# A minibinder against a DUF6879 domain-containing protein

The binder covered a mixed surface on the target, a DUF6879 domain-containing protein. Loops and a helix near the target's N terminus lay alongside strands and a short helical stretch from later in the chain, presenting both nonpolar and acidic side chains. All structures and binding effects described here were computed, not measured.

Target sequence: MPSSVPSFAELLGQTEQSAVHLELRDFYAPTERFEAWRRGERIDWEDRESWWHPYDQLIADTVARGVAIRRTRVVSEPVSEYIRWEHYVTHANVTAGEQVRWLPRRLTTNIPLPGNDFWLFDTTLLRVHHFSGDGVVVEDEITADAETVKLCFTAFEVVWKRAIPHHLYEI

Starting binder, 66 residues: MLSAEDAVEIFLKYREARKLLRKGKISEETFERIIKYFQDNSNDEEKIKKFLEMSIEELKKFLESL

Here is the predicted structure of the unmutated complex.
């Protein structure tokens, strides 16, 4: 089957103004990095080469081109062990140039939220993450449907305005 | 229903239109009409296929003829 859908890196490379990411889950399928942290391993943040990932470089290059990258994590409190891990590693996202904010889910009662995590590129193209009930990515959906884009961007902006900047969010 | 490939083409067409707007080669009004045409017709596969086949300049002329 032909695969004409670009990778995340390709889409980000074509982005000129903004990329926004909304994360809605308290748990995603564990990675080896998460499991290592659970076992007590810690990142030597002073040794950038030891933790600087190609993802971090991609983000840094994108921000250097003038693209604004914003991430909001909607989380339930008390936070899950997985979210505690994500909070711990968010230093990497911020160092790469992402703006990261946190919104306790208890503060979203009056916000209509989309059902799925997504990236939205230049407010025009959605990459929607479809997770299994166990937090494994099953599929990414690419869409430019006007109504869906408007709904997702509106929700992101409301969440963003209420959300707490990473350096102020204590767990 | 638009394919993922069509969605990417829409994304790239917006990017092209925005570039021309920044260069002063199309007006803000023309840019907004292009965006609105897609938004109003996004569920009509034949209209969107035609939209995707036209250059920005062709779209400008097409929209002026409406």
């Amino acid at each position: 089957m032909p695969s004409s859908v670009p990778s995340f890196a390709e889409l980000l490379g074509q982005t000129e103004q903004s990329a926004v990411h909304l994360e809605l889950r308290d748990f995603y399928a564990p990675t080896e990095r998460f499991e290592a942290w659970r076992r007590g391993e810690r990142i030597d943040w002073e040794d950038r080469e030891s933790w600087w990932h190609p993802y971090d470089q991609l983000i840094a290059d994108t921000v250097a081109r003038g693209v604004a990258i914003r991430r909001t994590r909607v989380v339930s409190e008390p936070v899950s062990e997985y979210i505690r891990w994500e909070h711990y590693v968010t230093h990497a996202n911020v160092t790469a140039g992402e703006q990261v904010r946190w919104l306790p889910r208890r503060l979203t009662t009056n916000i209509p939220l989309p059902g799925n995590d997504f990236w939205l590129f230049d407010t025009t193209l959605l990459r929607v993450h479809h997770f299994s009930g166990d937090g494994v990515v099953v599929e990414d959906e690419i869409t430019a449907d006007a109504e869906t884009v408007k709904l997702c961007f509106t929700a992101f902006e409301v969440v963003w305005k209420r959300a707490i900047p990473h350096h102020l969010y204590e767990i | 229903m638009l394919s993922a490939e069509d969605a990417v083409e829409i994304f790239l067409k917006y990017r092209e239109a925005r570039k021309l707007l920044r260069k002063g080669k199309i007006s803000e009004e023309t840019f907004e009409r292009i965006i609105k045409y897609f938004q109003d017709n996004s569920n009509d596969e034949e209209k969107i296929k035609k939209f995707l086949e036209m250059s920005i300049e062709e779209l400008k002329k097409f929209l002026e003829s409406l």

The binder's helix 1 made most of the initial contacts, and helix 2 lay against target A144 and A146. Each variant was built on the current lead, initially the starting design, and compared with it.

## The contact faces of helices 1 and 2

The first variant combined A to E at position 4, Y to E at position 14, R to V at position 18 and F to L at position 38. Binder A4 had touched target I142, Y14 had touched T124, and F38 had covered A144 and A146. Binder R18 had formed salt bridges with target E16 and D122 and a hydrogen bond with Q17. The predicted outcome was a large decline in binding. No reliable pose emerged. Removing a positive charge and adding negative ones near an acidic surface was plausibly costly, but no single change could be blamed.

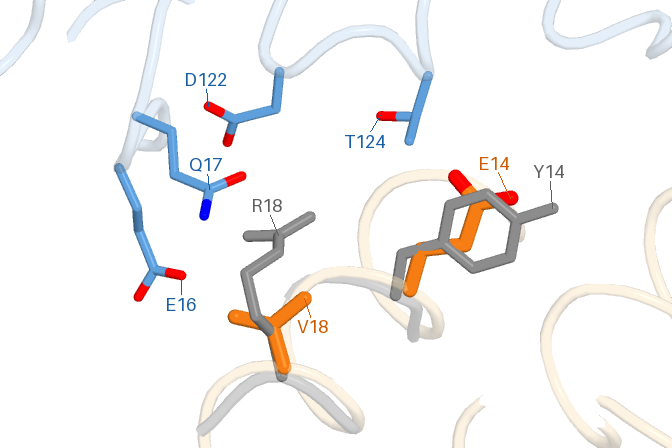
R to V at position 18 and Y to E at position 14, laid onto the earlier pose near target E16, Q17, D122 and T124, with old side chains gray, new ones orange and target residues blue. The close-ups each come from a single predicted structure, whose polar contacts are dashed; only those that persist from model to model count as bonds in the text.

F to M at position 38 alone replaced the ring resting on target A144 and A146. This was predicted to reduce affinity. The variant could not be placed confidently, so contacts offered no explanation.

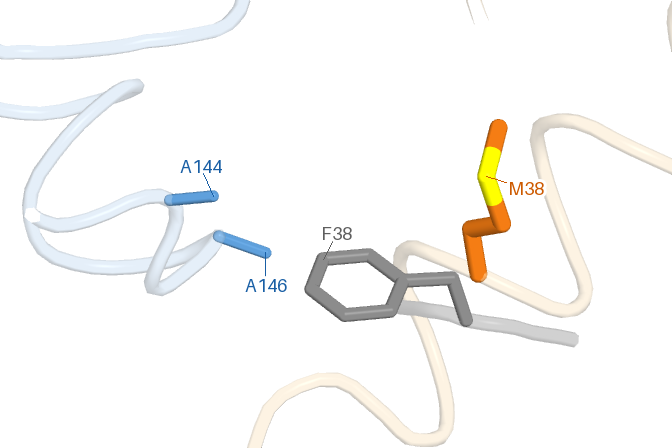
F to M at position 38, beside target A144 and A146.

A to L at position 7 was paired with R to K at position 15. Binder A7 had sat against target I142, T143 and A144, while R15 had bonded to the backbone of target Q14 and paired with target E16. The model suggested that these changes greatly hindered recognition of the target. The pose was again uncertain. Leucine may have crowded a tight site, or lysine may have failed to reproduce arginine's hydrogen bonding.

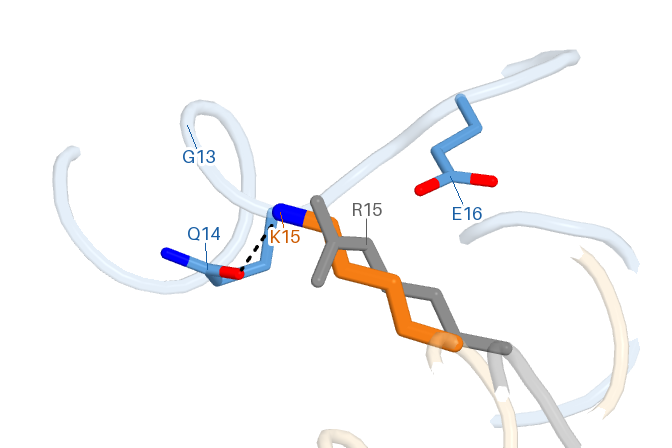
R to K at position 15, near target G13, Q14 and E16.

## The margins of helix 1

The next variant carried K to H at position 19 and S to A at position 65, in helix 4. Neither old residue had made steady contact with the target. Under these changes, predicted binding was better, and the variant became the current lead. Binder H19 lay against target E16 and hydrogen-bonded to it, whereas A65 stayed clear of the target. The new bond was the likelier cause, although the changes were not separated.

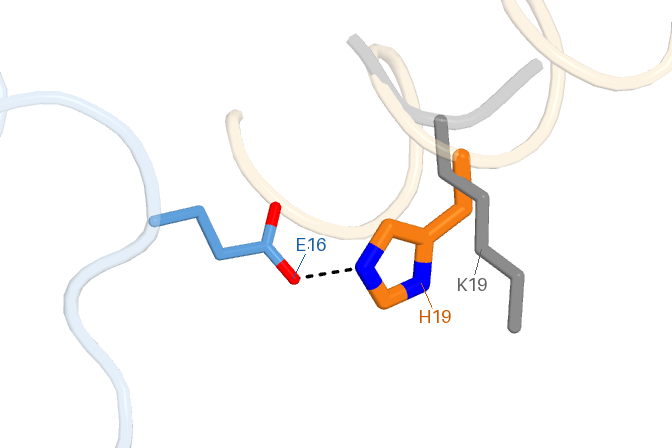
K to H at position 19, beside target E16.

L to A at position 20 and L to K at position 21 replaced leucines that had no lasting target contact. Against the current lead, the predicted advantage went to the variant, and both changes were kept. Neither new residue engaged the target, so any benefit was presumably indirect, perhaps through the binder's own fold.

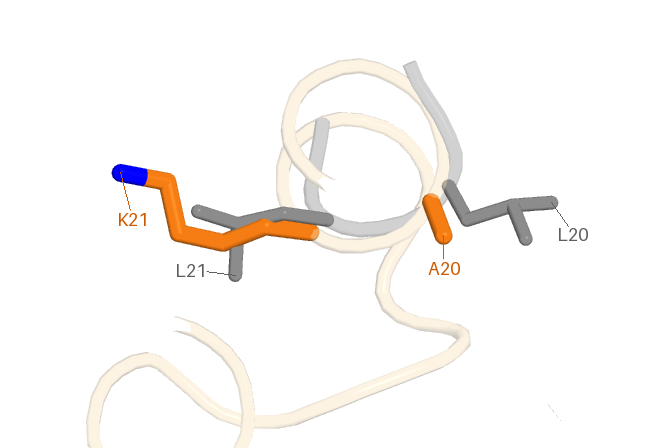
L to A at position 20 and L to K at position 21, with no target residue close enough to draw.

H to R at position 19 replaced the histidine bonded to target E16. The computed call was that binding was essentially flat, and the lead stood. Binder R19 formed a salt bridge with target E16, but binder R15 lost its own bridge to that residue, and R18 lost its hydrogen bond to target Q17. The gain and losses may have cancelled.

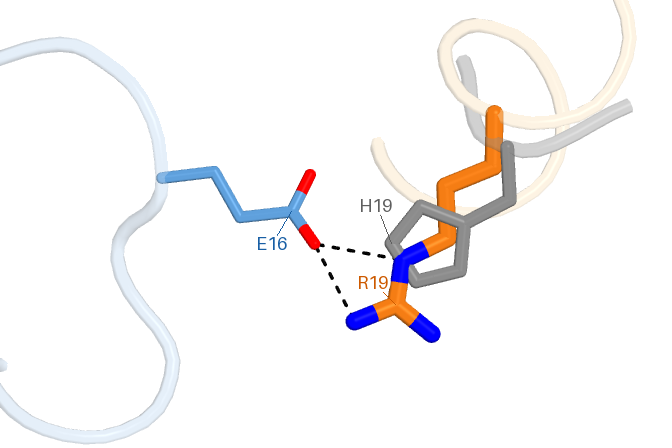
H to R at position 19, beside target E16.

E to Q at position 5 altered a glutamate that had hydrogen-bonded to target S4. The predicted outcome was no appreciable change, and the glutamate stayed. Binder Q5 made no steady contact, suggesting that this peripheral bond contributed little.

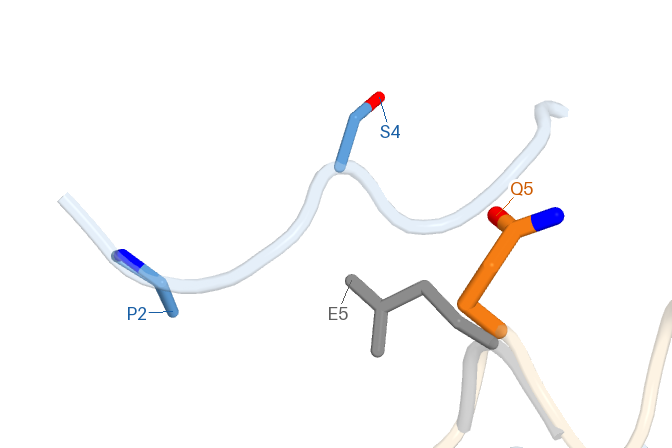
E to Q at position 5, near target P2 and S4.

## Helix 2 and the adjoining loop

F to Q at position 38 replaced a ring that, in the current lead, rested on target A144. The change was predicted to enhance affinity and was carried forward. Binder Q38 only grazed A144, but binder S42 gained a hydrogen bond to the backbone of target A146. A polar side chain may have let this region settle against the target's backbone in a way that neither phenylalanine nor methionine had, although methionine was tested in an earlier design.

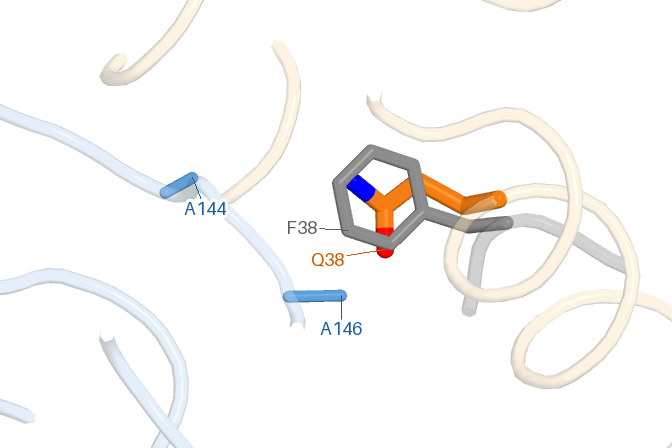
F to Q at position 38, beside target A144 and A146.

E to K at position 5 came with N to R at position 43. By this stage binder E5 had no steady target contact, and N43, in a loop, only brushed target D145. The model suggested that the pair enhanced recognition, and this variant became the lead. Binder R43 lay against target D145 and formed salt bridges with D145 and E147, while K5 remained unengaged. Arginine's reach to these carboxylates probably mattered most, though both changes made the binder more positive.

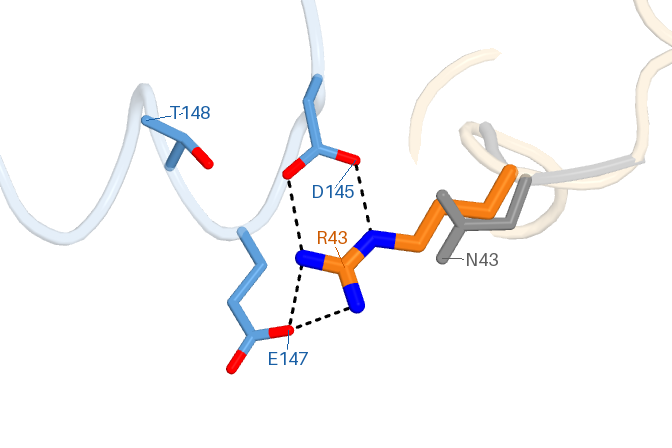
N to R at position 43, near target D145, E147 and T148.

## The middle of helix 1 and surrounding positions

I to V at position 10 and Y to L at position 14 shrank residues that had touched target A144 and T124, respectively. Under these changes, predicted binding was about the same, and they were not adopted. Both smaller residues kept their partners. Binder S42 gained a hydrogen bond to target D145, while binder F11 lost a contact it had by then made with T124. Neither position appeared to need its original bulk.

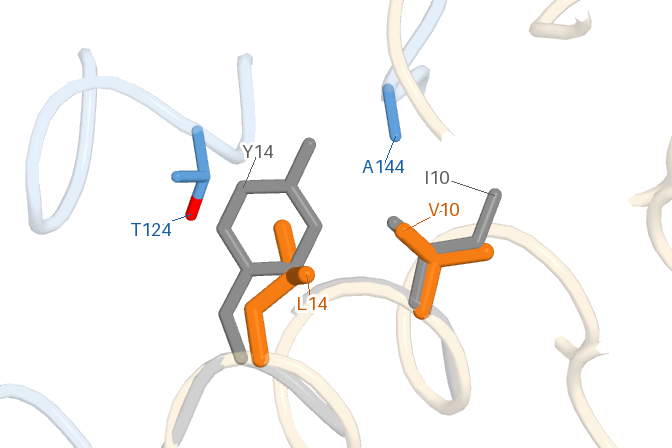
I to V at position 10 and Y to L at position 14, against target A144 and T124.

Another variant combined A to S at position 4, A to D at position 7, R to D at position 22 and R to K at position 43. Binder A4 had touched target I142, and A7 had touched I142, T143 and A144. Binder R22 had grazed target E16, and R43 had bridged D145 and E147. In the predicted comparison, the current lead held a large advantage. Binder S4 still met I142, but D7 lost it despite bonding to the backbone of A144. D22 was unengaged, K43 bridged only D145, and S42 and F11 lost contact with target A146 and T124, respectively. A carboxylate in a snug site and a weaker charge network were both plausible causes.

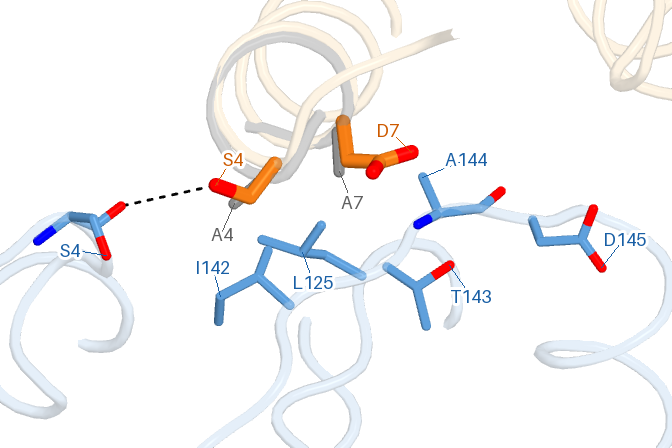
A to D at position 7 and A to S at position 4, near target S4, L125 and I142 through D145.

K to A at position 50 altered a helix 3 residue with no steady target contact. The computed call was flat binding, and the lysine was retained. The alanine made no contact either, consistent with a position outside the interface.

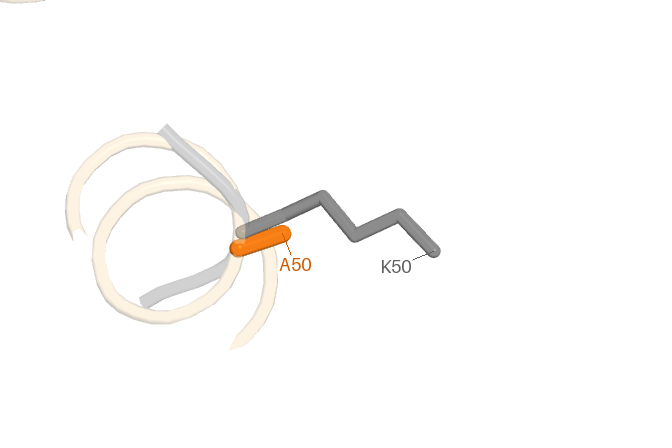
K to A at position 50, with no target residue close enough to draw.

The following variant carried E to D at position 16, H to R at position 19, R to N at position 22 and S to N at position 55. Binder H19 had bonded to target E16 and R22 had grazed it, while binder E16 and S55 had no steady contacts. The predicted outcome was little change, so the lead stood. Of the new residues, only R19 engaged the target. Its salt bridge to target E16 again came with the loss of R15's, suggesting an exchange of partners, and binder F11 slipped off target T124.

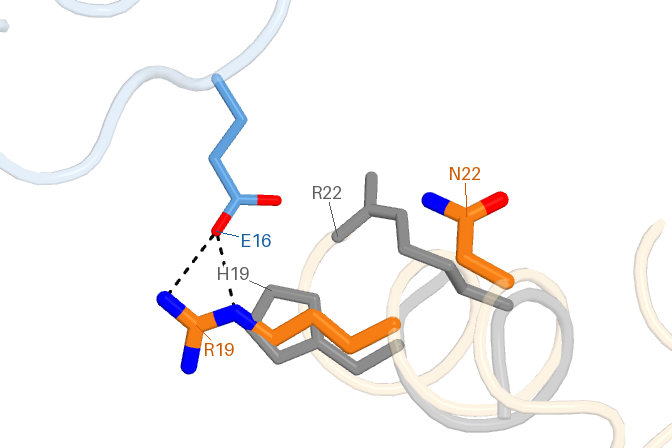
H to R at position 19 and R to N at position 22, near target E16.

V to I at position 8 was paired with F to I at position 11. Binder V8 had touched target P6, and F11 had nestled among target Q14, F121, D122, T124 and L125. The pair was predicted to reduce affinity sharply. No dependable pose was obtained. Isoleucine probably could not fill the space of the broad aromatic ring, though added bulk at position 8 could not be excluded as a cause.

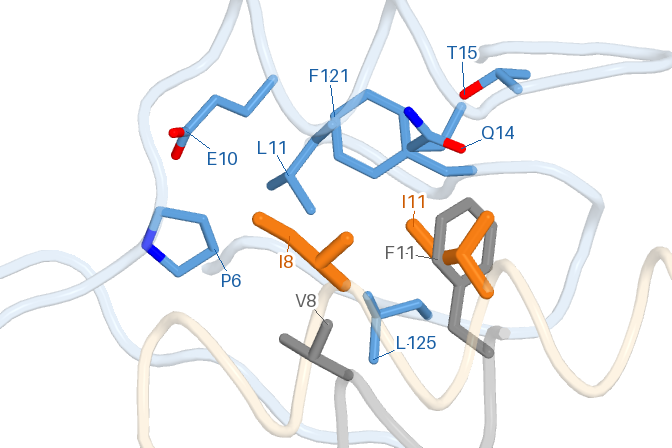
F to I at position 11 and V to I at position 8, near target P6, L11, Q14, F121 and L125.

A to L at position 7 was next combined with I to V at position 10. Binder A7 had contacted target I142 through A144, and I10 had contacted A144. The model suggested that these changes strongly hindered recognition. Binder L7 kept I142 and A144 but lost T143, and V10 barely reached A144. Because valine had been tolerated earlier, leucine was the likelier cause, perhaps propping the helix away from the target.

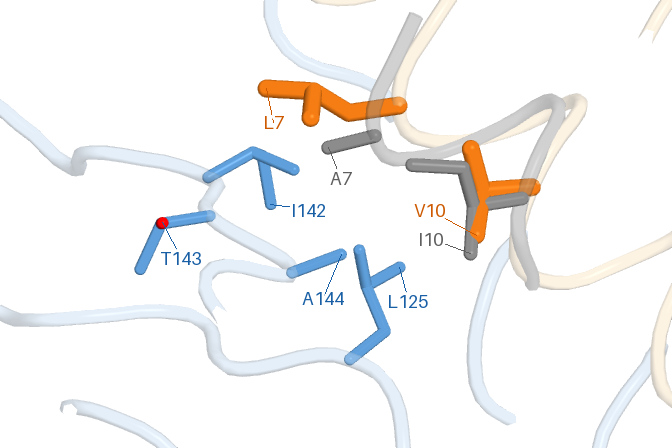
A to L at position 7 and I to V at position 10, near target L125, I142, T143 and A144.

A further variant joined I to V at position 10, Y to L at position 14, H to R at position 19 and R to N at position 22. The old residues had touched target A144, T124 and, for the latter two, E16. Under this combination, predicted binding was better, and all four changes entered the lead. V10 and L14 kept their partners, R19 bridged target E16, and N22 was unengaged. Binder R15 lost its salt bridge but regained its bond to the backbone of target Q14, and S42 met target D145. Binder A7 and F11 lost contact with A144 and T124, respectively. Each change had appeared in a neutral variant, so the gain may have depended on their combination, and the contacts did not clearly explain it.

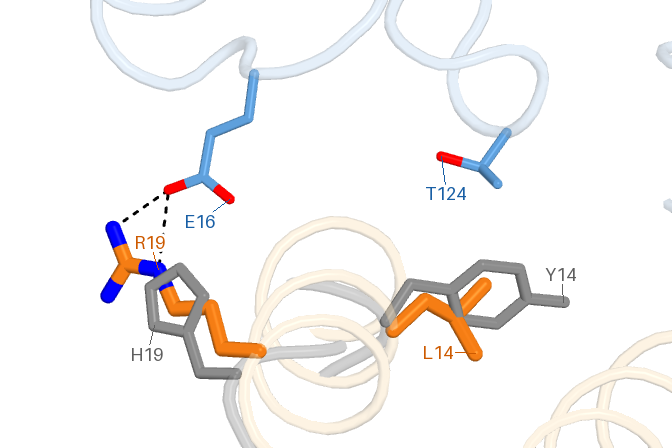
H to R at position 19 and Y to L at position 14, beside target E16 and T124.

## The polar contacts of helix 1 and the loop

L to G at position 14, R to W at position 18, R to K at position 19 and R to M at position 43 were made together. Binder L14 had touched target T124, R18 had engaged Q17 and D122, R19 had bridged E16, and R43 had bridged D145 and E147. The predicted advantage lay heavily with the current lead. The variant had no trustworthy pose. Removing positive charges from acidic sites and placing glycine within a helix could each have contributed.

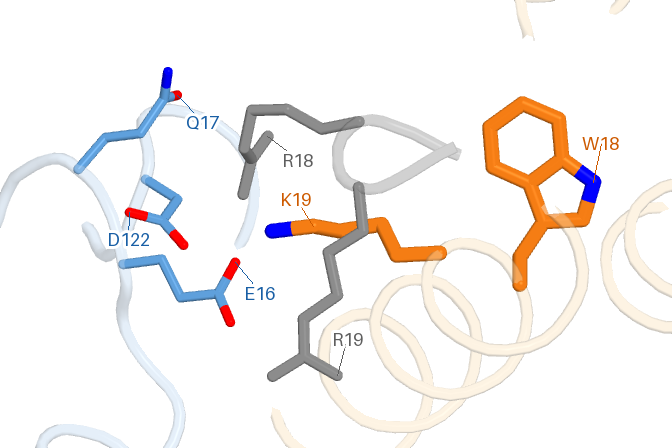
R to W at position 18 and R to K at position 19, laid onto the earlier pose near target E16, Q17 and D122.

## The complete interface

The best design was the lead that had acquired V10, L14, R19 and N22. It also carried K5, A20, K21, Q38, R43 and A65 from earlier variants. Its predicted binding was far better than that of the starting design, and its interface was modelled with confidence.

Final binder: MLSAKDAVEVFLKLREARRAKNKGKISEETFERIIKYQQDNSRDEEKIKKFLEMSIEELKKFLEAL

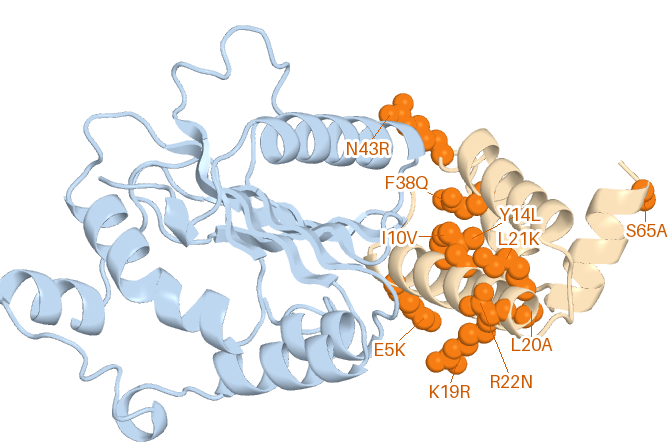
The final complex, with the target pale blue, the binder pale orange and side chains that differ from the start as orange spheres.

The predictions favored a closely fitted nonpolar face on helix 1. Binder A4 and A7 lay against target I142, with A7 also on T143, and the aromatic F11 sat among target Q14, F121, D122 and L125. Binder V8 and L12 added contacts with target P6 and Q14, and modest aliphatic residues sufficed at positions 10 and 14.

Around this face, the predictions favored arginines and other polar side chains. Binder R15 bonded to the backbone of target Q14, R18 engaged Q17 and D122, R19 paired with E16, and R43 bridged D145 and E147. Binder Q38 and S42 hydrogen-bonded to the backbone of target A144 and A146, respectively.

The models disfavored methionine at position 38. They also argued against bulk or negative charge at position 7, loss of the ring at position 11, and replacement of the arginines at positions 15, 18 and 43, although these cautions all rested on variants with several changes.